Q: The target is an N-acetyltransferase from Lactobacillaceae: MLFKYKNDYEKIAMGFLSFIPDLKEVSHVQSELAFYNQDDQHVLYLWQNDEGDFAGVVGVEIGTDFILVRHMSLSPAERTDTNLFRILNELAALYPDNRVMGSLDTAPLIAKWEQQQTKEMD

The starting nanobody, numbered sequentially like the target, is: EVQLLESGGGLVQPGGSLRLSCAASGFSLSEYYMSWVRQAPGKGPEWVSGIGGRLDITYYARSVKGRFTISRDNSKNTLYLQMNSLRAEDTAVYYCARLSEEDTGYGGELKFDYRGQGTLVTVSS

Predicted starting complex, target first:
């Protein structure tokens, strides 16, 4: 289940974001969190697993007809295709009128997710 | 040269405790995401626990959460794993590992660029 980032979650969110190569430095993570707090077009979500634990983050940019996945990071224990596809399915359900798209870094994930959705139609 | 040396393994009865140590050299432990990974006989590697570099945020596999505690002492450049309430299923070789900087944050397979020789933990009555 996706929960919109709040400052109460700052330490947990920084931990997940710091797995991302460009965000390993604390100052870079802080800047990225500030970026997600500046407006309603850039939203950070925490992902809560079935056990009630926050187990990842998803950062998005909301356009007129798209949702750009800017960041995706999961706890090492939760990095499965099943969980990644669950997160993307939940994201798509939050924005049913928008197409989910990938950045340069997340495009392979989005492509894999779209391929899986084709198989599930059968 | 990067080196990781695990110690503290041994034979313990179910319900017992052990504390594993990993002495790191050639890099600062505090700058990297560090993990404990275990490999049971006949099985593939299983990630157990991790601690974030500069943020000291800890993570646990579901199978060990509430029983194991990861920590580090930056002044000694040493990583620890306190293991309590041990079960037979915890029997494995335990490795200290450094997460690769090439990790994407969401890949299904963990990538470690260095690990130690491992220390054997046997939980048996």
């Amino acid at each position: 289940m996706l929960f919109k980032y709040k400052n109460d979650y700052e330490k947990i969110a920084m931990g997940f974001l710091s797995f991302i190569p460009d965000l390993k430095e604390v100052s870079h993570v802080q800047s990225e969190l500030a970026f997600y707090n500046q407006d309603d077009q850039h939203v950070l979500y925490l992902w809560q697993n079935d056990e009630g634990d926050f187990a990842g983050v998803v950062g998005v940019e909301i356009g007129t007809d798209f949702i750009l996945v800017r960041h995706m990071s999961l706890s090492p224990a939760e990095r499965t295709d099943t969980n990644l596809f669950r997160i993307l399915n939940e994201l798509a359900a939050l924005y049913p009128d928008n197409r989910v798209m990938g950045s340069l870094d997340t495009a392979p994930l989005i492509a894999k997710w779209e391929q899986q959705q084709t198989k599930e139609m059968d | 040269e990067v080196q990781l040396l695990e110690s503290g393994g041994g034979l313990v009865q179910p319900g017992g405790s052990l504390r594993l140590s990993c002495a790191a050299s050639g890099f600062s432990l505090s700058e990297y995401y560090m993990s404990w990974v275990r490999q049971a006989p006949g099985k593939g590697p299983e990630w157990v626990s991790g601690i974030g570099g500069r943020l000291d945020i800890t993570y646990y596999a579901r199978s060990v959460k509430g029983r194991f505690t990861i920590s580090r002492d930056n002044s000694k450049n040493t990583l620890y794993l306190q293991m309590n309430s041990l079960r037979a299923e915890d029997t494995a070789v335990y490795y200290c590992a450094r997460l690769s900087e090439e990790d994407t944050g969401y890949g299904g397979e963990l990538k470690f660029d260095y690990r130690g020789q491992g220390t054997l933990v046997t939980v048996s009555s």

A: Every structure and every effect on binding described here is a computational prediction, not a measurement.

Q: What does Arg54→Asn do in the binder's CDR2?

A: It is predicted to be neutral. Arginine forms a salt bridge with target Glu25 and rests against target Val26, while asparagine keeps only the Val26 contact. The salt bridge appears dispensable, and the starting design remains the running best.

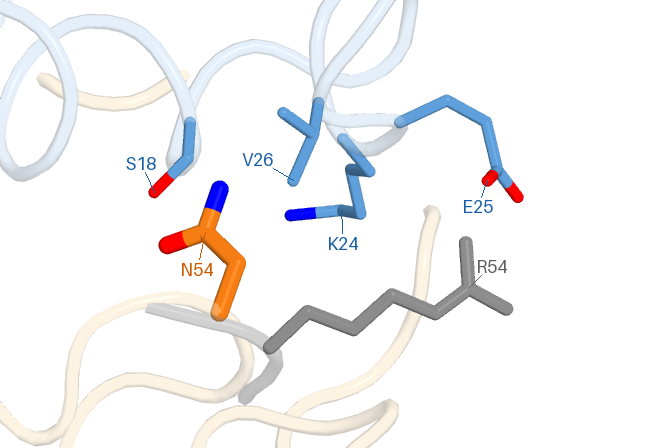
Arg54→Asn near target Glu25 and Val26, with the old side chain in gray, the new one in orange and target residues in blue. Dashes in these pictures mark polar contacts in a single prediction; the text goes by what most predictions agree on, which may be fewer bonds.

Q: What about Tyr33→Phe in CDR1?

A: This is predicted to strengthen binding greatly, and the design becomes the running best. Both rings lie against target Phe19 and Pro76, so the contacts alone do not explain the gain. Possibly this nonpolar patch favors a ring without a hydroxyl, which is costly to bury without a partner.

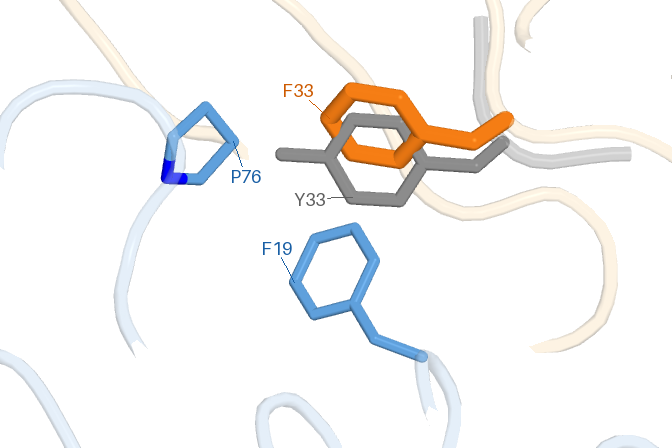
Tyr33→Phe beside target Phe19 and Pro76.

Q: With Phe33 in place, how does Tyr106→Phe in CDR3 fare?

A: Predicted binding is about the same, so Tyr106 stays. Phenylalanine still nestles among target Met72, Leu84 and Leu109, but cannot hydrogen-bond to the backbone of target Asp105. Binder Gly105 also loses its backbone hydrogen bond to target Arg79. The ring seems to matter more than these bonds.

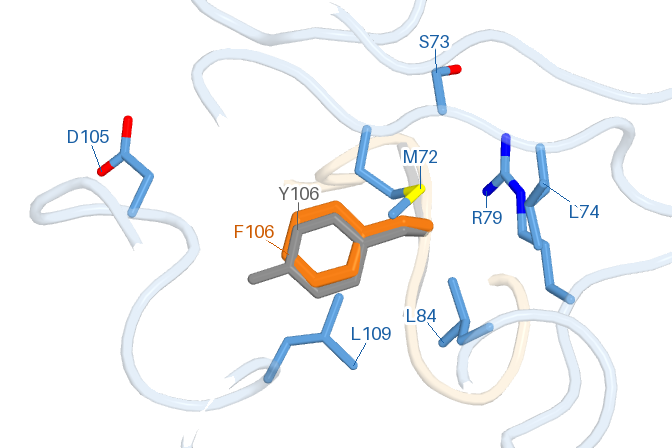
Tyr106→Phe among target Met72, Arg79, Leu84, Asp105 and Leu109.

Q: And Leu55→Phe in CDR2?

A: The mutation is predicted to be neutral and is not kept. In the running best, leucine touches target Met14, while phenylalanine also reaches target Ser18, Val26 and Val29. Covering more surface brings no evident advantage here.

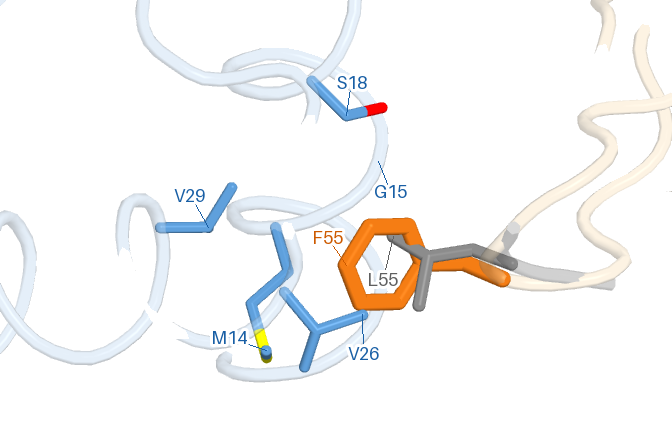
Leu55→Phe with target Met14, Ser18, Val26 and Val29.

Q: What happens with Leu99→Gln in CDR3?

A: It is predicted to weaken binding, so Leu99 stays. Leucine sits against target Phe19, which glutamine only grazes. A polar amide is probably a poor substitute for a hydrocarbon side chain beside that aromatic ring.

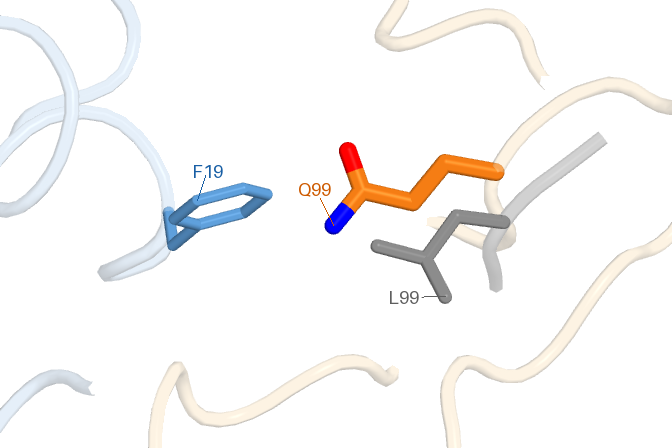
Leu99→Gln next to target Phe19.

Q: How does Tyr59→Met in CDR2 compare?

A: No appreciable change in binding is predicted, and the running best keeps Tyr59. Tyrosine contacts target Phe16, Phe19 and Pro76 and hydrogen-bonds to the backbone of target Gly15. Methionine loses that bond and trades Pro76 for target Ser75, but still covers the phenylalanines, which may be this position's main job.

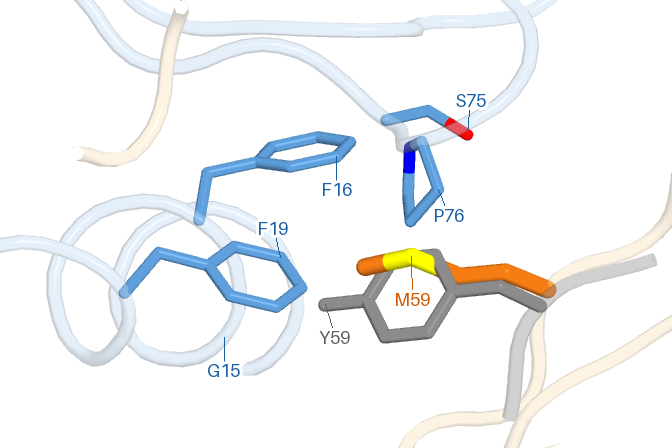
Tyr59→Met with target Gly15, Phe16, Phe19, Ser75 and Pro76.

Q: What does Arg54→Lys do in CDR2?

A: It is predicted to be neutral, and Arg54 stays. Lysine preserves the positive charge, the salt bridge with target Glu25 and the contact with target Val26, so the two side chains look interchangeable.

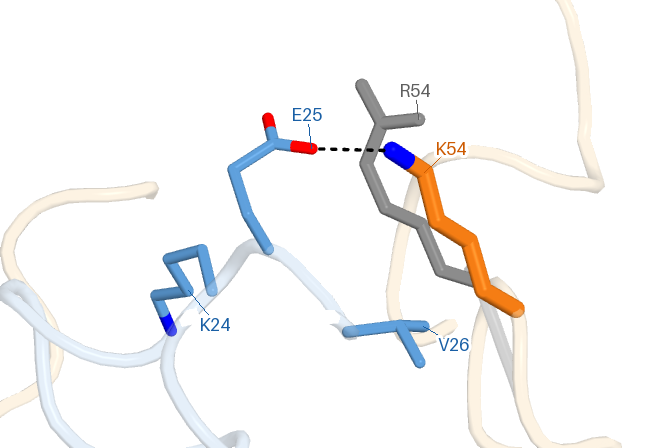
Arg54→Lys near target Lys24, Glu25 and Val26.

Q: And Gly52→Asn, in the same loop?

A: This mutation is predicted to be highly beneficial, and it joins Phe33 in the running best. Glycine has no consistent contact with the target, whereas asparagine hydrogen-bonds to target Ser18. A short polar side chain plausibly spans the gap to the serine, outweighing the contact that binder Tyr59 loses with target Pro76.

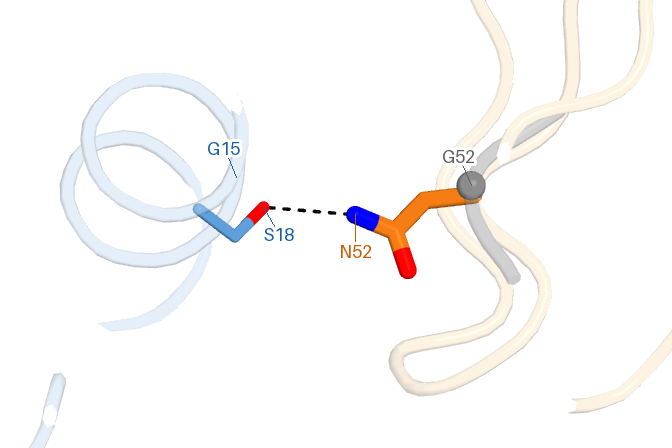
Gly52→Asn beside target Gly15 and Ser18.

Q: On that background, what is the effect of Arg54→Asp?

A: It is predicted to weaken binding severely and is not carried forward. The salt bridge with target Glu25 disappears, although aspartate touches target Val26 and binder Tyr59 regains target Pro76. Asparagine loses the same bridge without penalty in the starting design, so the likelier cause is repulsion between aspartate and the negatively charged Glu25.

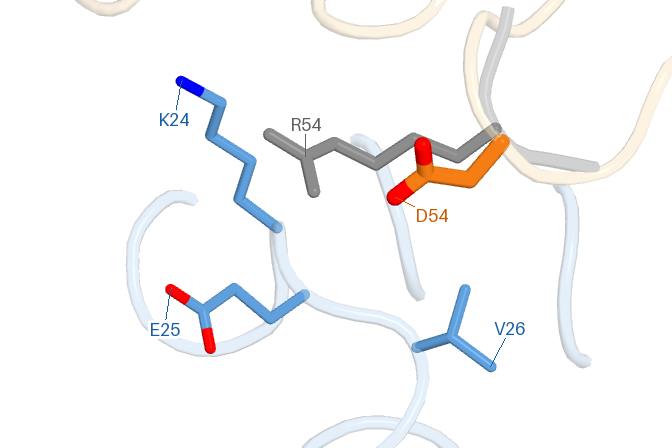
Arg54→Asp near target Lys24, Glu25 and Val26.

Q: What about Leu110→Pro in CDR3?

A: The change is predicted to be deleterious, so Leu110 stays. Leucine lies against both Pro76 and Arg79 of the target, while proline reaches only Pro76. The missing Arg79 contact may account for the loss, and proline could also constrain the loop.

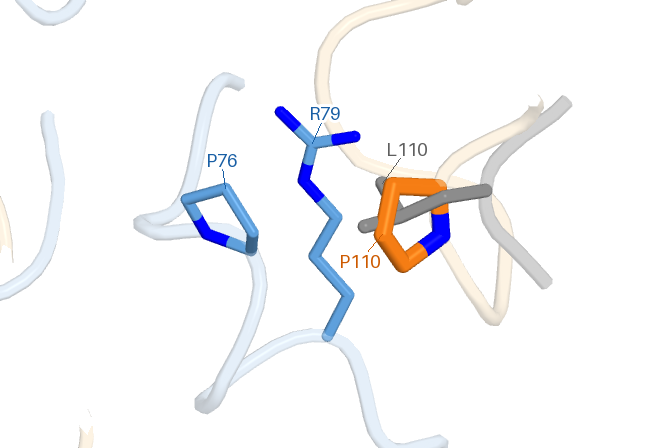
Leu110→Pro with target Pro76 and Arg79.

Q: How does Gly108→Thr in CDR3 turn out?

A: It is predicted to strengthen binding, and the running best now carries Phe33, Asn52 and Thr108. Glycine merely brushes target Arg79, whereas threonine settles against both Arg79 and target Thr80. That added packing probably explains the gain, even though binder Tyr106 loses contact with target Leu84.

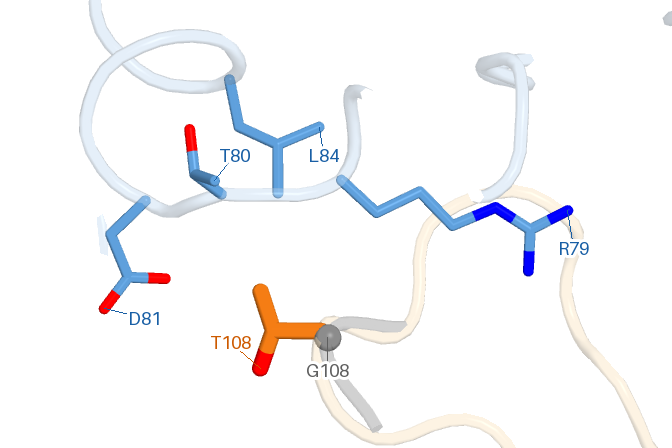
Gly108→Thr near target Arg79, Thr80 and Leu84.

Q: What follows from Tyr106→Gln, in the same loop?

A: Binding is predicted to weaken, and Tyr106 is retained. Tyrosine contacts target Met72 and Leu109 and hydrogen-bonds to the backbone of target Asp105. Glutamine instead touches target Ile20 and bonds to the Met72 backbone.

The surrounding contacts shift too. Binder Gly105 loses its backbone hydrogen bonds to target Leu74 and Arg79, while the backbones of binder Gly107 and Glu109 gain bonds to target Met72 and Arg79, respectively, and binder Thr108 reaches target Leu84. Since phenylalanine is tolerated at position 106, the new contacts apparently fail to make up for the ring.

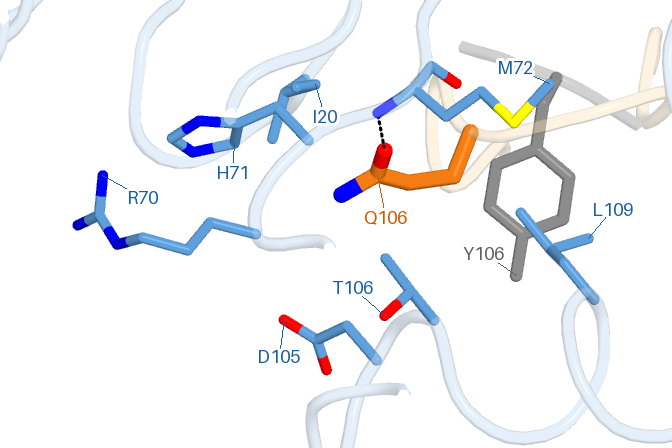
Tyr106→Gln among target Ile20, Met72, Asp105 and Leu109.

Q: And Thr104→Gly in CDR3?

A: It is predicted to be deleterious, so Thr104 stays. Either residue only skims target Phe19, Ile20, Pro21 and Met72, and binder Tyr106 even regains target Leu84, so the contacts do not explain the result. Glycine may make the loop too flexible.

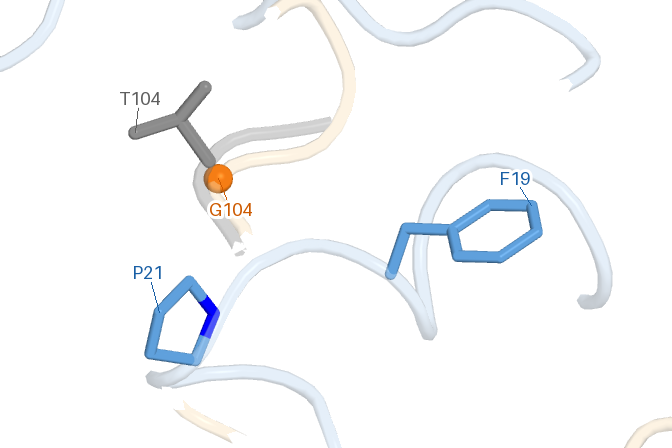
Thr104→Gly near target Phe19 and Pro21.

Q: What does Asn52→Tyr do in CDR2?

A: This is predicted to weaken binding sharply, and Asn52 is kept. Asparagine's hydrogen bond to target Ser18 gives way to bonds with the backbones of target Ser18 and Lys24, with the ring pressed against Ser18. Those contacts do not reveal why the design fares so poorly, but a space that suits asparagine may be too tight for tyrosine.

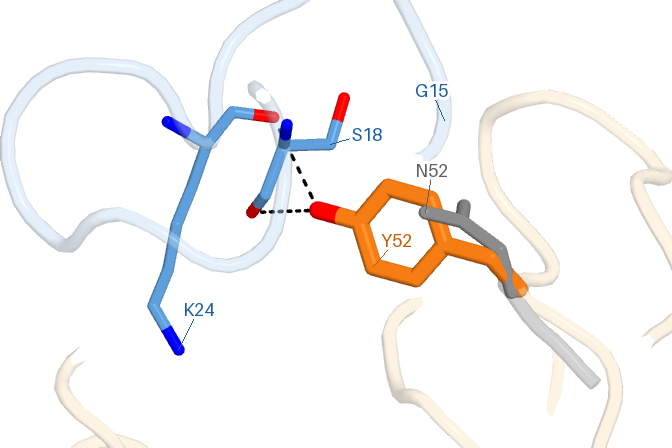
Asn52→Tyr with target Gly15, Ser18 and Lys24.

Q: How about Leu110→Met in CDR3?

A: The mutation is predicted to be deleterious, leaving the running best unchanged. Like proline, methionine keeps the contact with target Pro76 and loses the one with target Arg79. That a flexible side chain and a rigid one share this loss suggests that leucine's branched shape is what fits.

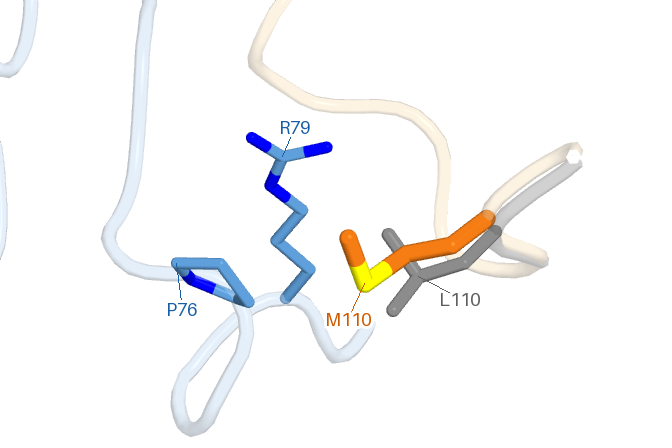
Leu110→Met with target Pro76 and Arg79.

Q: Which design ranks best overall?

A: The design with Tyr33→Phe/Gly52→Asn/Gly108→Thr is predicted to bind far more strongly than the start, and its interface is modelled with confidence. Its sequence is: EVQLLESGGGLVQPGGSLRLSCAASGFSLSEYFMSWVRQAPGKGPEWVSGINGRLDITYYARSVKGRFTISRDNSKNTLYLQMNSLRAEDTAVYYCARLSEEDTGYGTELKFDYRGQGTLVTVSS

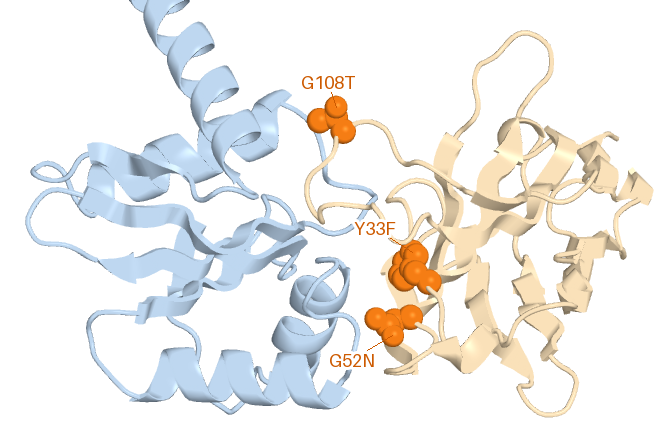
The whole final complex, with the target in pale blue, the binder in pale orange and the side chains that differ from the start as orange spheres.

Q: What does this target want from a binder?

A: The predictions favor nonpolar cover for target Phe19 and Pro76, with phenylalanine over tyrosine at binder position 33, leucine at 99, and tyrosine or methionine at 59. In CDR2, they favor a compact hydrogen-bonding residue, Asn52, facing target Ser18. In CDR3, they favor an aromatic ring at 106 against target Met72 and Leu109, threonine at 108 against target Arg79 and Thr80, and leucine at 110 spanning target Pro76 and Arg79.

Other modelled contacts are untested by mutation. These include binder Trp47 against target Pro76 and Ala77, and salt bridges from binder Arg62 to target Glu51 and Glu78, binder Lys65 to target Asp53, and binder Asp103 to target Arg79.

On the binder, position 54 accepts arginine, lysine or asparagine, and 55 accepts leucine or phenylalanine. The predictions disfavor a negative charge at 54, a bulky ring at 52, glutamine at 99 or 106, glycine at 104, and proline or methionine at 110.